# Side-chain substitutions in an antibody against a RelE/StbE toxin

The antibody Fv covered a surface of a RelE/StbE family addiction module toxin where helices lay beside β-strands, mixing exposed hydrophobic side chains with acidic and basic ones.

Target: MKYSLMYSEKAQKQLNKLDNSMKSKILKYIDQNLFDTDNPKKFGKPLRYNLKGFWRYRVENYRIIVKIEESELVILIVQIDKRDKIYI

Starting design: VH: QVQLVQSGAEVKKPGASVKVSCKASGYTFEYYSINWMRQAPGQGLEWMGWIRPYSGLTTYADKFQGRVTFTLDTSISTAYMELSRLRSDDTAVYYCARMDVPSYYQPNVFDIWGQGTLVTVSS VL: DVVMTQSPLSLPVTLGQPASISCRSSQSLERSIPPTLLHWYLQKPGQSPQLLIYLVSKRASGVPDRFSGSGSGTDFTLKISRVEAEDVGVYYCMQARYRPFTFGQGTKLEIK

A model of the two together, with the target as the first chain:
Amino acid sequence: MKYSLMYSEKAQKQLNKLDNSMKSKILKYIDQNLFDTDNPKKFGKPLRYNLKGFWRYRVENYRIIVKIEESELVILIVQIDKRDKIYI
Amino acid sequence: QVQLVQSGAEVKKPGASVKVSCKASGYTFEYYSINWMRQAPGQGLEWMGWIRPYSGLTTYADKFQGRVTFTLDTSISTAYMELSRLRSDDTAVYYCARMDVPSYYQPNVFDIWGQGTLVTVSS
Amino acid sequence: DVVMTQSPLSLPVTLGQPASISCRSSQSLERSIPPTLLHWYLQKPGQSPQLLIYLVSKRASGVPDRFSGSGSGTDFTLKISRVEAEDVGVYYCMQARYRPFTFGQGTKLEIK
């Protein structure tokens, strides 16, 4: 069973603000590890004291925060930003 | 202007291979997948598969598995489709198309198409 | 594979009159999360296909409002409220929920 990948409006704006070098690294990571995956949790870590279903992934000093909706087979990318700017 | 420009028509004999190019311009090539379709004369459209730009991951429709290879050269924003062991029923116009912008949903839409490349396979 | 069946396959229409094209899928295209991945393309004579309607009912950029799409489940319809000469061509529905992506056989719209 493969997950569908979606971006929140916030995440799309954050992605579009990145310089091309960092944007390419983040999109490559997403493509290799999240797109069409049957195991979205394999390379991520759950957020501490978080709402159920939120996971994080690291690309250099950036974090990709997603919501995994297992019943819908959806990975929603909710934030892409530097570690210290991440808040849910 | 966003466009996909394909290589010119080809005439091949049965058993040969053909490689069709698809050069993108006017947009960031790496942000979209390239899909390949074909259309035999007087017939409808048939999806052959896709290639994803960052990973190089391919999905081929089962009908073409083992005979088709998709590749990319991101340095020149170009995708390639190579079809081997050609038969006369591979005579068709081959199209590339880009798929999806990143969005809230993944609609899997072909919003920009190349002009098509006629491949004729005949003895 | 999901079979997409269009009717009619040939559609002669008088200029200024409405046209309607049916597209049916061999299995439901509905899922628990919207939207429904059903699209329409127009291939004008001598041209490559172009996106016309996506996600059942959304018009692509530059598509006139005389084109509309509707449907759900297995049953979808493209309508042209008033056919114009530039509408001539072959119309294809496509499902994009299941791989391989599959097209209908096409509906050839002609002015009679």

All structures and outcomes here were computed, so rankings reflect predicted interface quality rather than measured affinity. H: and L: mark the binder's heavy and light chains, and target residues have no prefix. Numbering is sequential along each chain. Each variant was made from, and compared with, the best so far, called the working design. Substitutions came in groups, so their individual effects are inferences.

## H:Y31F and L:S32R

H:Y31 in CDR-H1 lay against helical K23 and L27, while L:S32 in CDR-L1 hydrogen-bonded to E72. Predicted affinity was higher with phenylalanine and arginine, and both were kept. Lacking the hydroxyl, the ring also touched N20 and S24, and arginine formed a salt bridge with E72. Either could have helped.

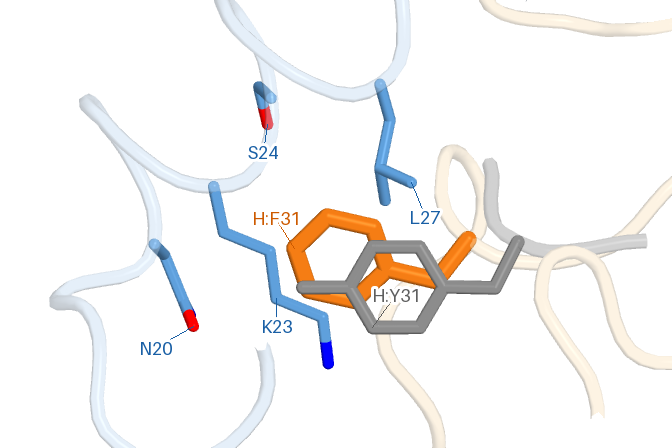
H:Y31F beside N20, K23, S24 and L27, with the old side chain gray, the new one orange and target residues blue. Here and below, any dashes link polar atoms that lie close in one sampled model; some don't hold up in repeat predictions, and the text doesn't count them.

## H:R52F, H:Y105L and L:R99N

H:R52 in CDR-H2 formed a salt bridge with D31 and rested against F35. H:Y105 in CDR-H3 touched M6, and L:R99 in CDR-L3 paired with D36. The variant ranked far worse. It could not be placed reliably on the target, plausibly because both acidic residues lost their positive partners.

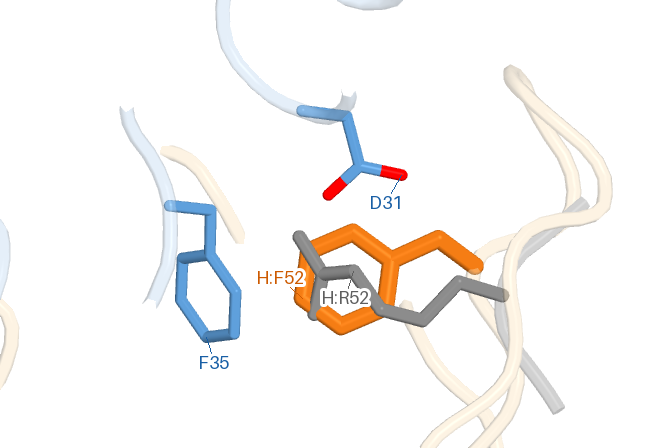
H:R52F with D31 and F35.

## H:R52Y and H:P102G

Tyrosine replaced the arginine paired with D31, and glycine replaced a CDR-H3 proline touching Y7 and L27. Computed binding went down. Tyrosine still met D31 and F35 but offered no charge, while glycine only grazed the target. New backbone hydrogen bonds from H:Y104 and H:Y105 apparently could not compensate.

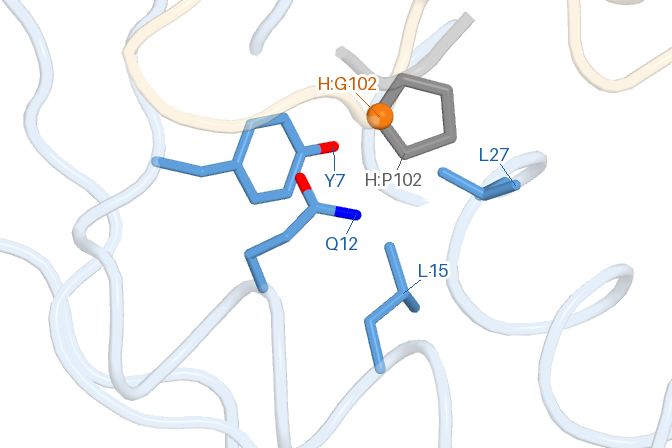
H:P102G with Y7, Q12, L15 and L27.

## H:F31W, H:R52I and H:L57N

H:F31 covered the helix from N20 to L27, H:R52 held D31, and H:L57 in CDR-H2 had no steady partner. By the model, this variant was much less likely to bind. No dependable pose emerged, leaving the lost charge and tryptophan's bulk as possible causes.

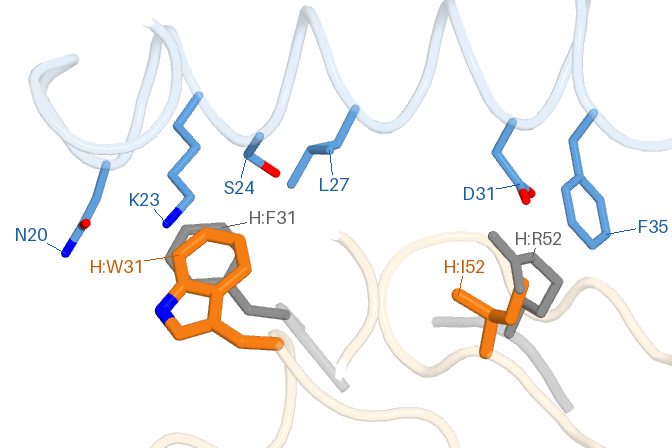
H:F31W and H:R52I with N20, K23, S24, L27, D31 and F35.

## H:S103V and L:R99K

H:S103 in CDR-H3 brushed Y7 and Q12, and L:R99 formed a salt bridge with D36. The result was inferior by the score. Lysine preserved the bridge and H:V103 made a backbone hydrogen bond to Q12, so the contacts did not explain the decline.

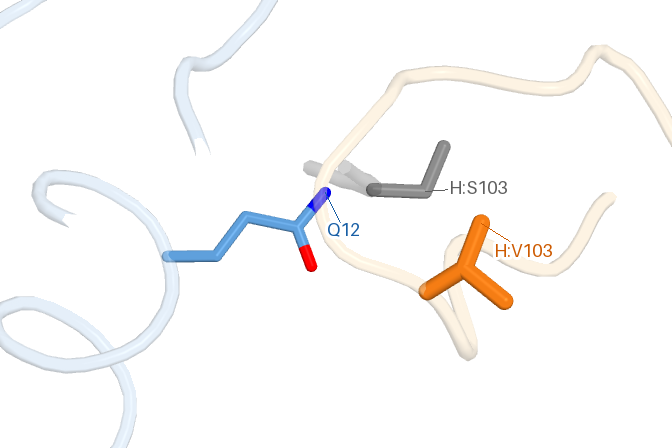
H:S103V near Q12, with the old binder overlaid on the new pose.

## H:S55N and L:R32N

H:S55 in CDR-H2 hydrogen-bonded to D31, while L:R32 paired with E72. With asparagine at both positions, predicted affinity was lower. H:N55 only skimmed D31 and Q32, and L:N32 traded the salt bridge for a hydrogen bond. Compact serine may have fitted better beside D31.

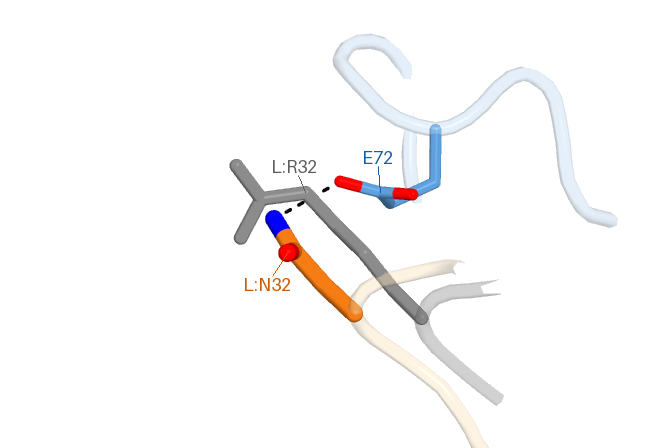
L:R32N with E72.

## H:R52M and H:S103E

Methionine replaced the arginine on D31 and F35, and glutamate replaced the serine near Y7 and Q12. Computed binding fell sharply. Methionine retained the packing without the salt bridge, while H:E103 gained a backbone hydrogen bond to Q12. A long neutral chain seemed a poor stand-in for arginine, though the added acid may also have hurt.

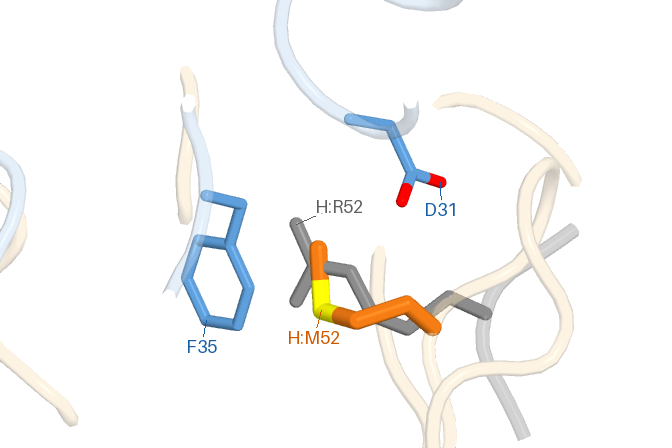
H:R52M with D31 and F35.

## H:F31Y and H:Y54F

H:F31 contacted N20, K23, S24 and L27, while H:Y54 in CDR-H2 lay over L27, K28 and D31. The exchange ranked worse. H:F54 kept its neighbours, but H:Y31 retained only L27, pointing to the restored hydroxyl as the likelier cost.

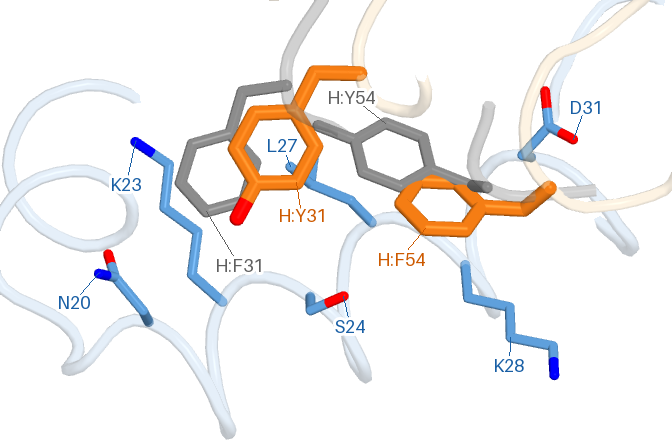
H:F31Y and H:Y54F with N20, K23, S24, L27, K28 and D31.

## H:Y105I and L:R99N

H:Y105 leaned on strand residue M6, and L:R99 paired with D36. The model rated this variant less likely to bind. Isoleucine scarcely reached M6, asparagine found no stable partner, and L:I33 left V74. The light-chain losses may have contributed.

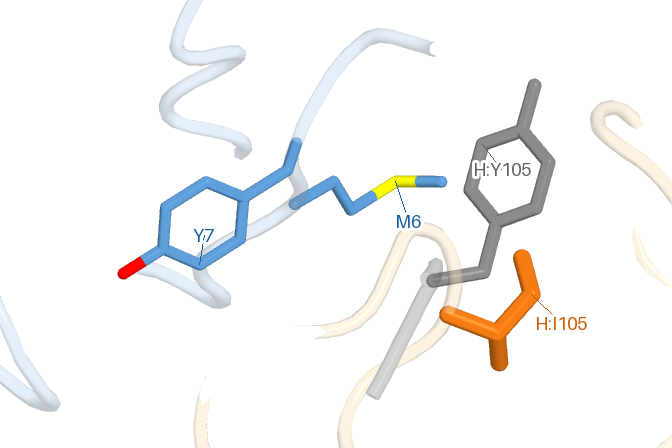
H:Y105I with M6 and Y7.

## H:P102I and H:Y105D

Within CDR-H3, H:P102 touched Y7 and L27, and H:Y105 touched M6. Predicted affinity was much higher, and both substitutions entered the working design. Isoleucine reached Y7, Q12, L15 and L27, whereas aspartate merely brushed Q12. H:V101 also met L27, and H:S103 hydrogen-bonded to the L5 backbone. Better filling of a largely hydrophobic patch was a plausible cause, although isoleucine was never tested alone.

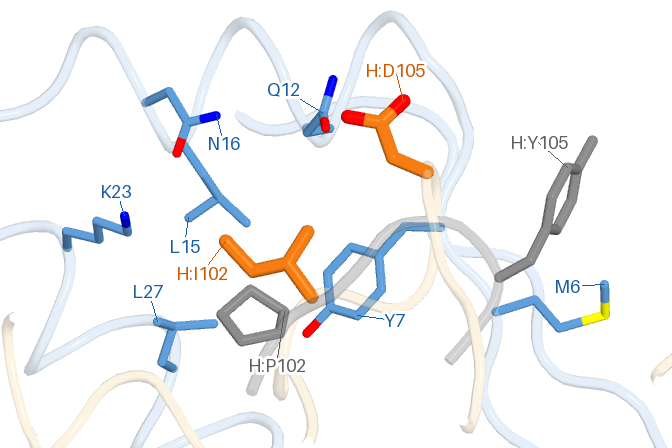
H:P102I and H:Y105D with M6, Y7, Q12, L15 and L27.

## L:R31S, L:R32S and L:P34I

In CDR-L1, L:R31 grazed S4, M6, E72 and V74, L:R32 now held E72 through packing and a backbone hydrogen bond, and L:P34 hardly reached M6. The variant was superior by the score and became the working design. Both serines hydrogen-bonded to E72, while isoleucine settled against M6 and V74. Small donors probably suited the carboxylate, and a branched hydrocarbon the nonpolar strands.

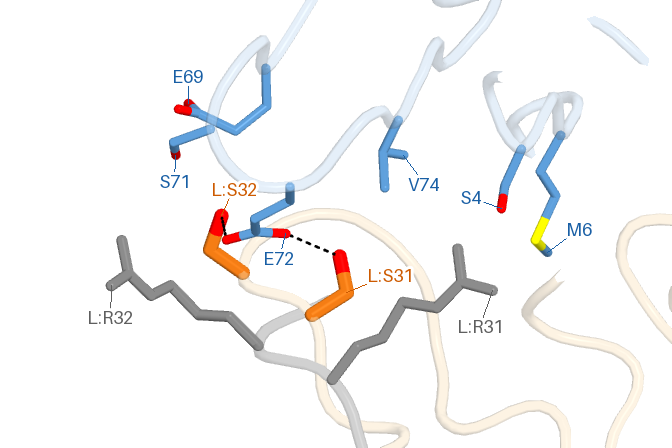
L:R31S and L:R32S with S4, M6, E72 and V74.

## H:E30L and H:L57K

H:E30 in CDR-H1 hydrogen-bonded to S24, and H:L57 now lay against D31 and D36. Computed binding declined. Lysine bonded to the backbone of D31 and F35, but H:L30 made no lasting contact, and H:F31 lost N20, S24 and L27. Loosening CDR-H1 apparently outweighed the gains.

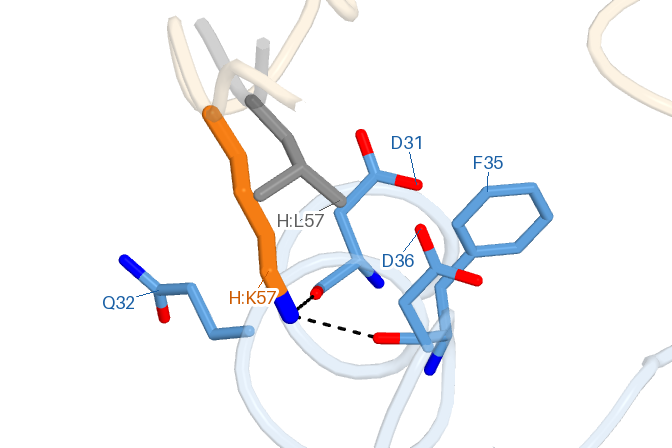
H:L57K with D31, Q32, F35 and D36.

## H:F31R and H:R52H

Arginine replaced the ring spanning N20 to L27, and histidine replaced the arginine on D31 and F35. This pair ranked worse. H:R31 sat near K23, probably repelling it, while histidine hydrogen-bonded to D31 but lost the salt bridge and F35.

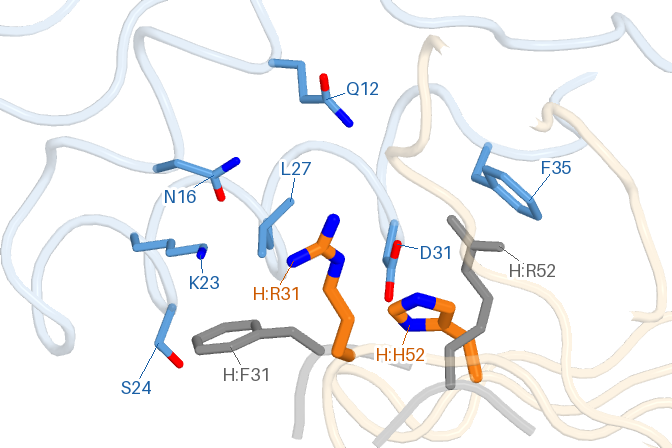
H:F31R and H:R52H with K23, S24, L27, D31 and F35.

## H:E30R, H:R52G and H:D105E

H:E30 bonded to S24, H:R52 engaged D31 and F35, and H:D105 sat near the like-charged E9. Predicted affinity came out lower. H:R30 kept the S24 bond, and H:E105 bonded to Q12 while remaining near E9. The likelier costs were glycine's faint contact with D31 and reduced packing by H:F31.

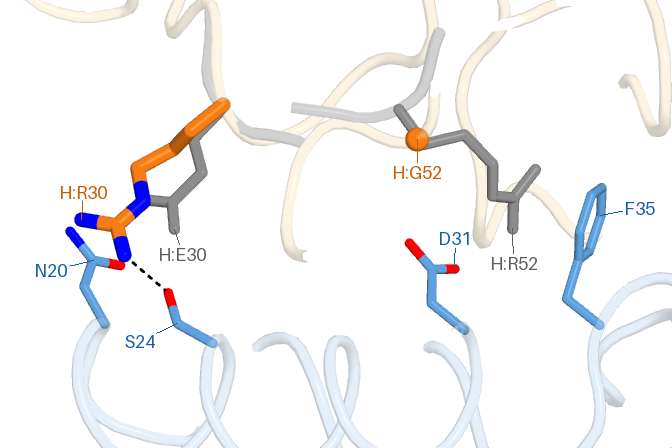
H:E30R and H:R52G with N20, S24, D31 and F35.

## H:R52H and H:D105P

Histidine again replaced the arginine paired with D31, and proline replaced the aspartate near E9. By the score, the variant was far inferior. Histidine hydrogen-bonded to D31 without a salt bridge, and proline had no steady contact. Proline's rigid backbone may have compounded the loss by constraining CDR-H3.

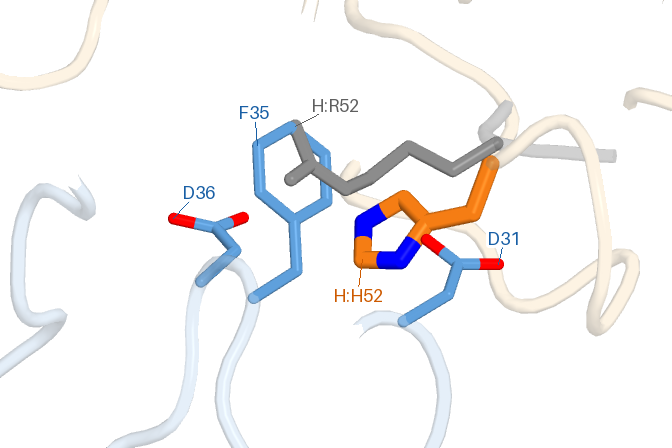
H:R52H near D31, F35 and D36, with the old binder overlaid on the new pose.

## H:F31L, H:S103I and L:S31E

H:F31 covered its helical patch, H:S103 brushed Q12, and L:S31 hydrogen-bonded to E72. Computed binding dropped steeply. Leucine only grazed K23, isoleucine stayed marginal at Q12, and glutamate put negative charge beside E72. Lost packing and repulsion probably acted together.

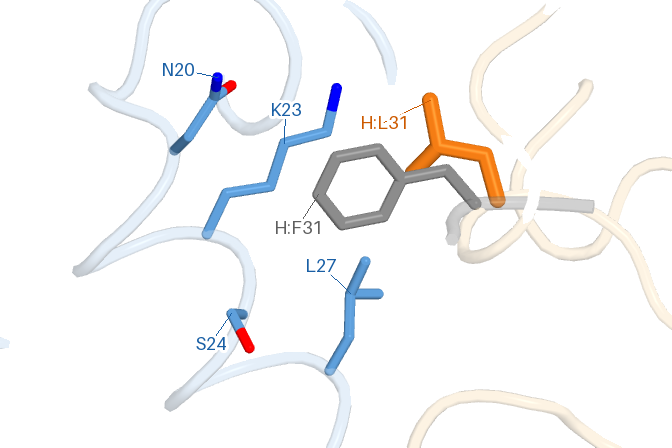
H:F31L with N20, K23, S24 and L27.

## H:Y54V, H:L57F and L:R97L

H:Y54 touched L27 and K28 and hydrogen-bonded to D31, H:L57 met D31 and D36, and L:R97 in CDR-L3 bonded to S4 and the E72 backbone. Predicted affinity was essentially unchanged, and the working design stayed. Valine lay against S24 and L27, phenylalanine met F35 and D36, and leucine kept only the backbone bond to S4. New packing may have offset lost hydrogen bonds.

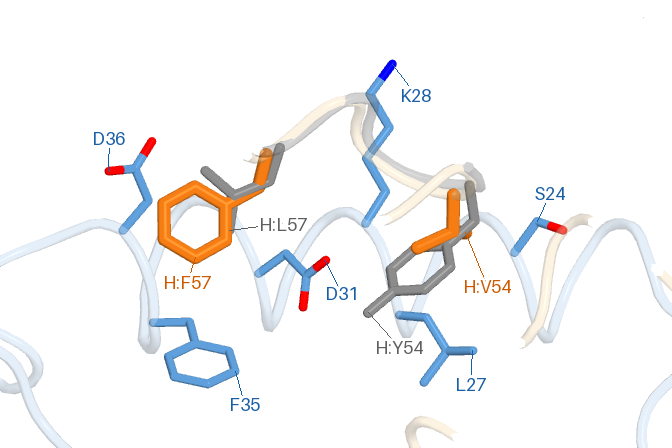
H:Y54V and H:L57F with S24, L27, K28, D31, F35 and D36.

## What the target wanted from a binder

The best design carried H:Y31F, H:P102I, H:Y105D, L:R31S and L:P34I, with L:S32 restored. It ranked far better than the start, and its interface was confidently predicted.

Final design: VH: QVQLVQSGAEVKKPGASVKVSCKASGYTFEFYSINWMRQAPGQGLEWMGWIRPYSGLTTYADKFQGRVTFTLDTSISTAYMELSRLRSDDTAVYYCARMDVISYDQPNVFDIWGQGTLVTVSS VL: DVVMTQSPLSLPVTLGQPASISCRSSQSLESSIIPTLLHWYLQKPGQSPQLLIYLVSKRASGVPDRFSGSGSGTDFTLKISRVEAEDVGVYYCMQARYRPFTFGQGTKLEIK

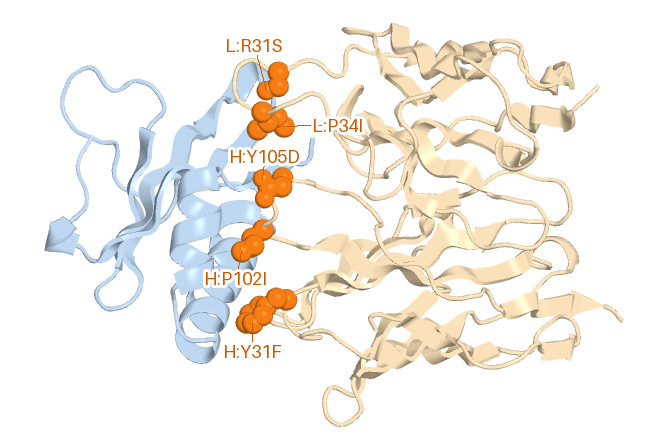
The final complex, with the target pale blue, the binder pale orange and side chains differing from the start as orange spheres.

On the helical side, the predictions favored phenylalanine at H:31 against N20, K23, S24 and L27, and arginine at H:52 to pair with D31 and cover F35. Every variant replacing either ranked worse, though always alongside other substitutions. A small hydrogen-bonding serine at H:55 also appeared to suit D31, while H:54, H:57 and L:97 tolerated a joint hydrophobic replacement.

Elsewhere, the favored combinations placed isoleucine at H:102 against Y7, L15 and L27, isoleucine at L:34 against M6 and V74, and serines at L:31 and L:32 beside E72. The predictions argued against positive charge facing K23, negative charge facing E72 and glycine at packing positions. More tentatively, they disfavored enlarging H:S103 or replacing L:R99.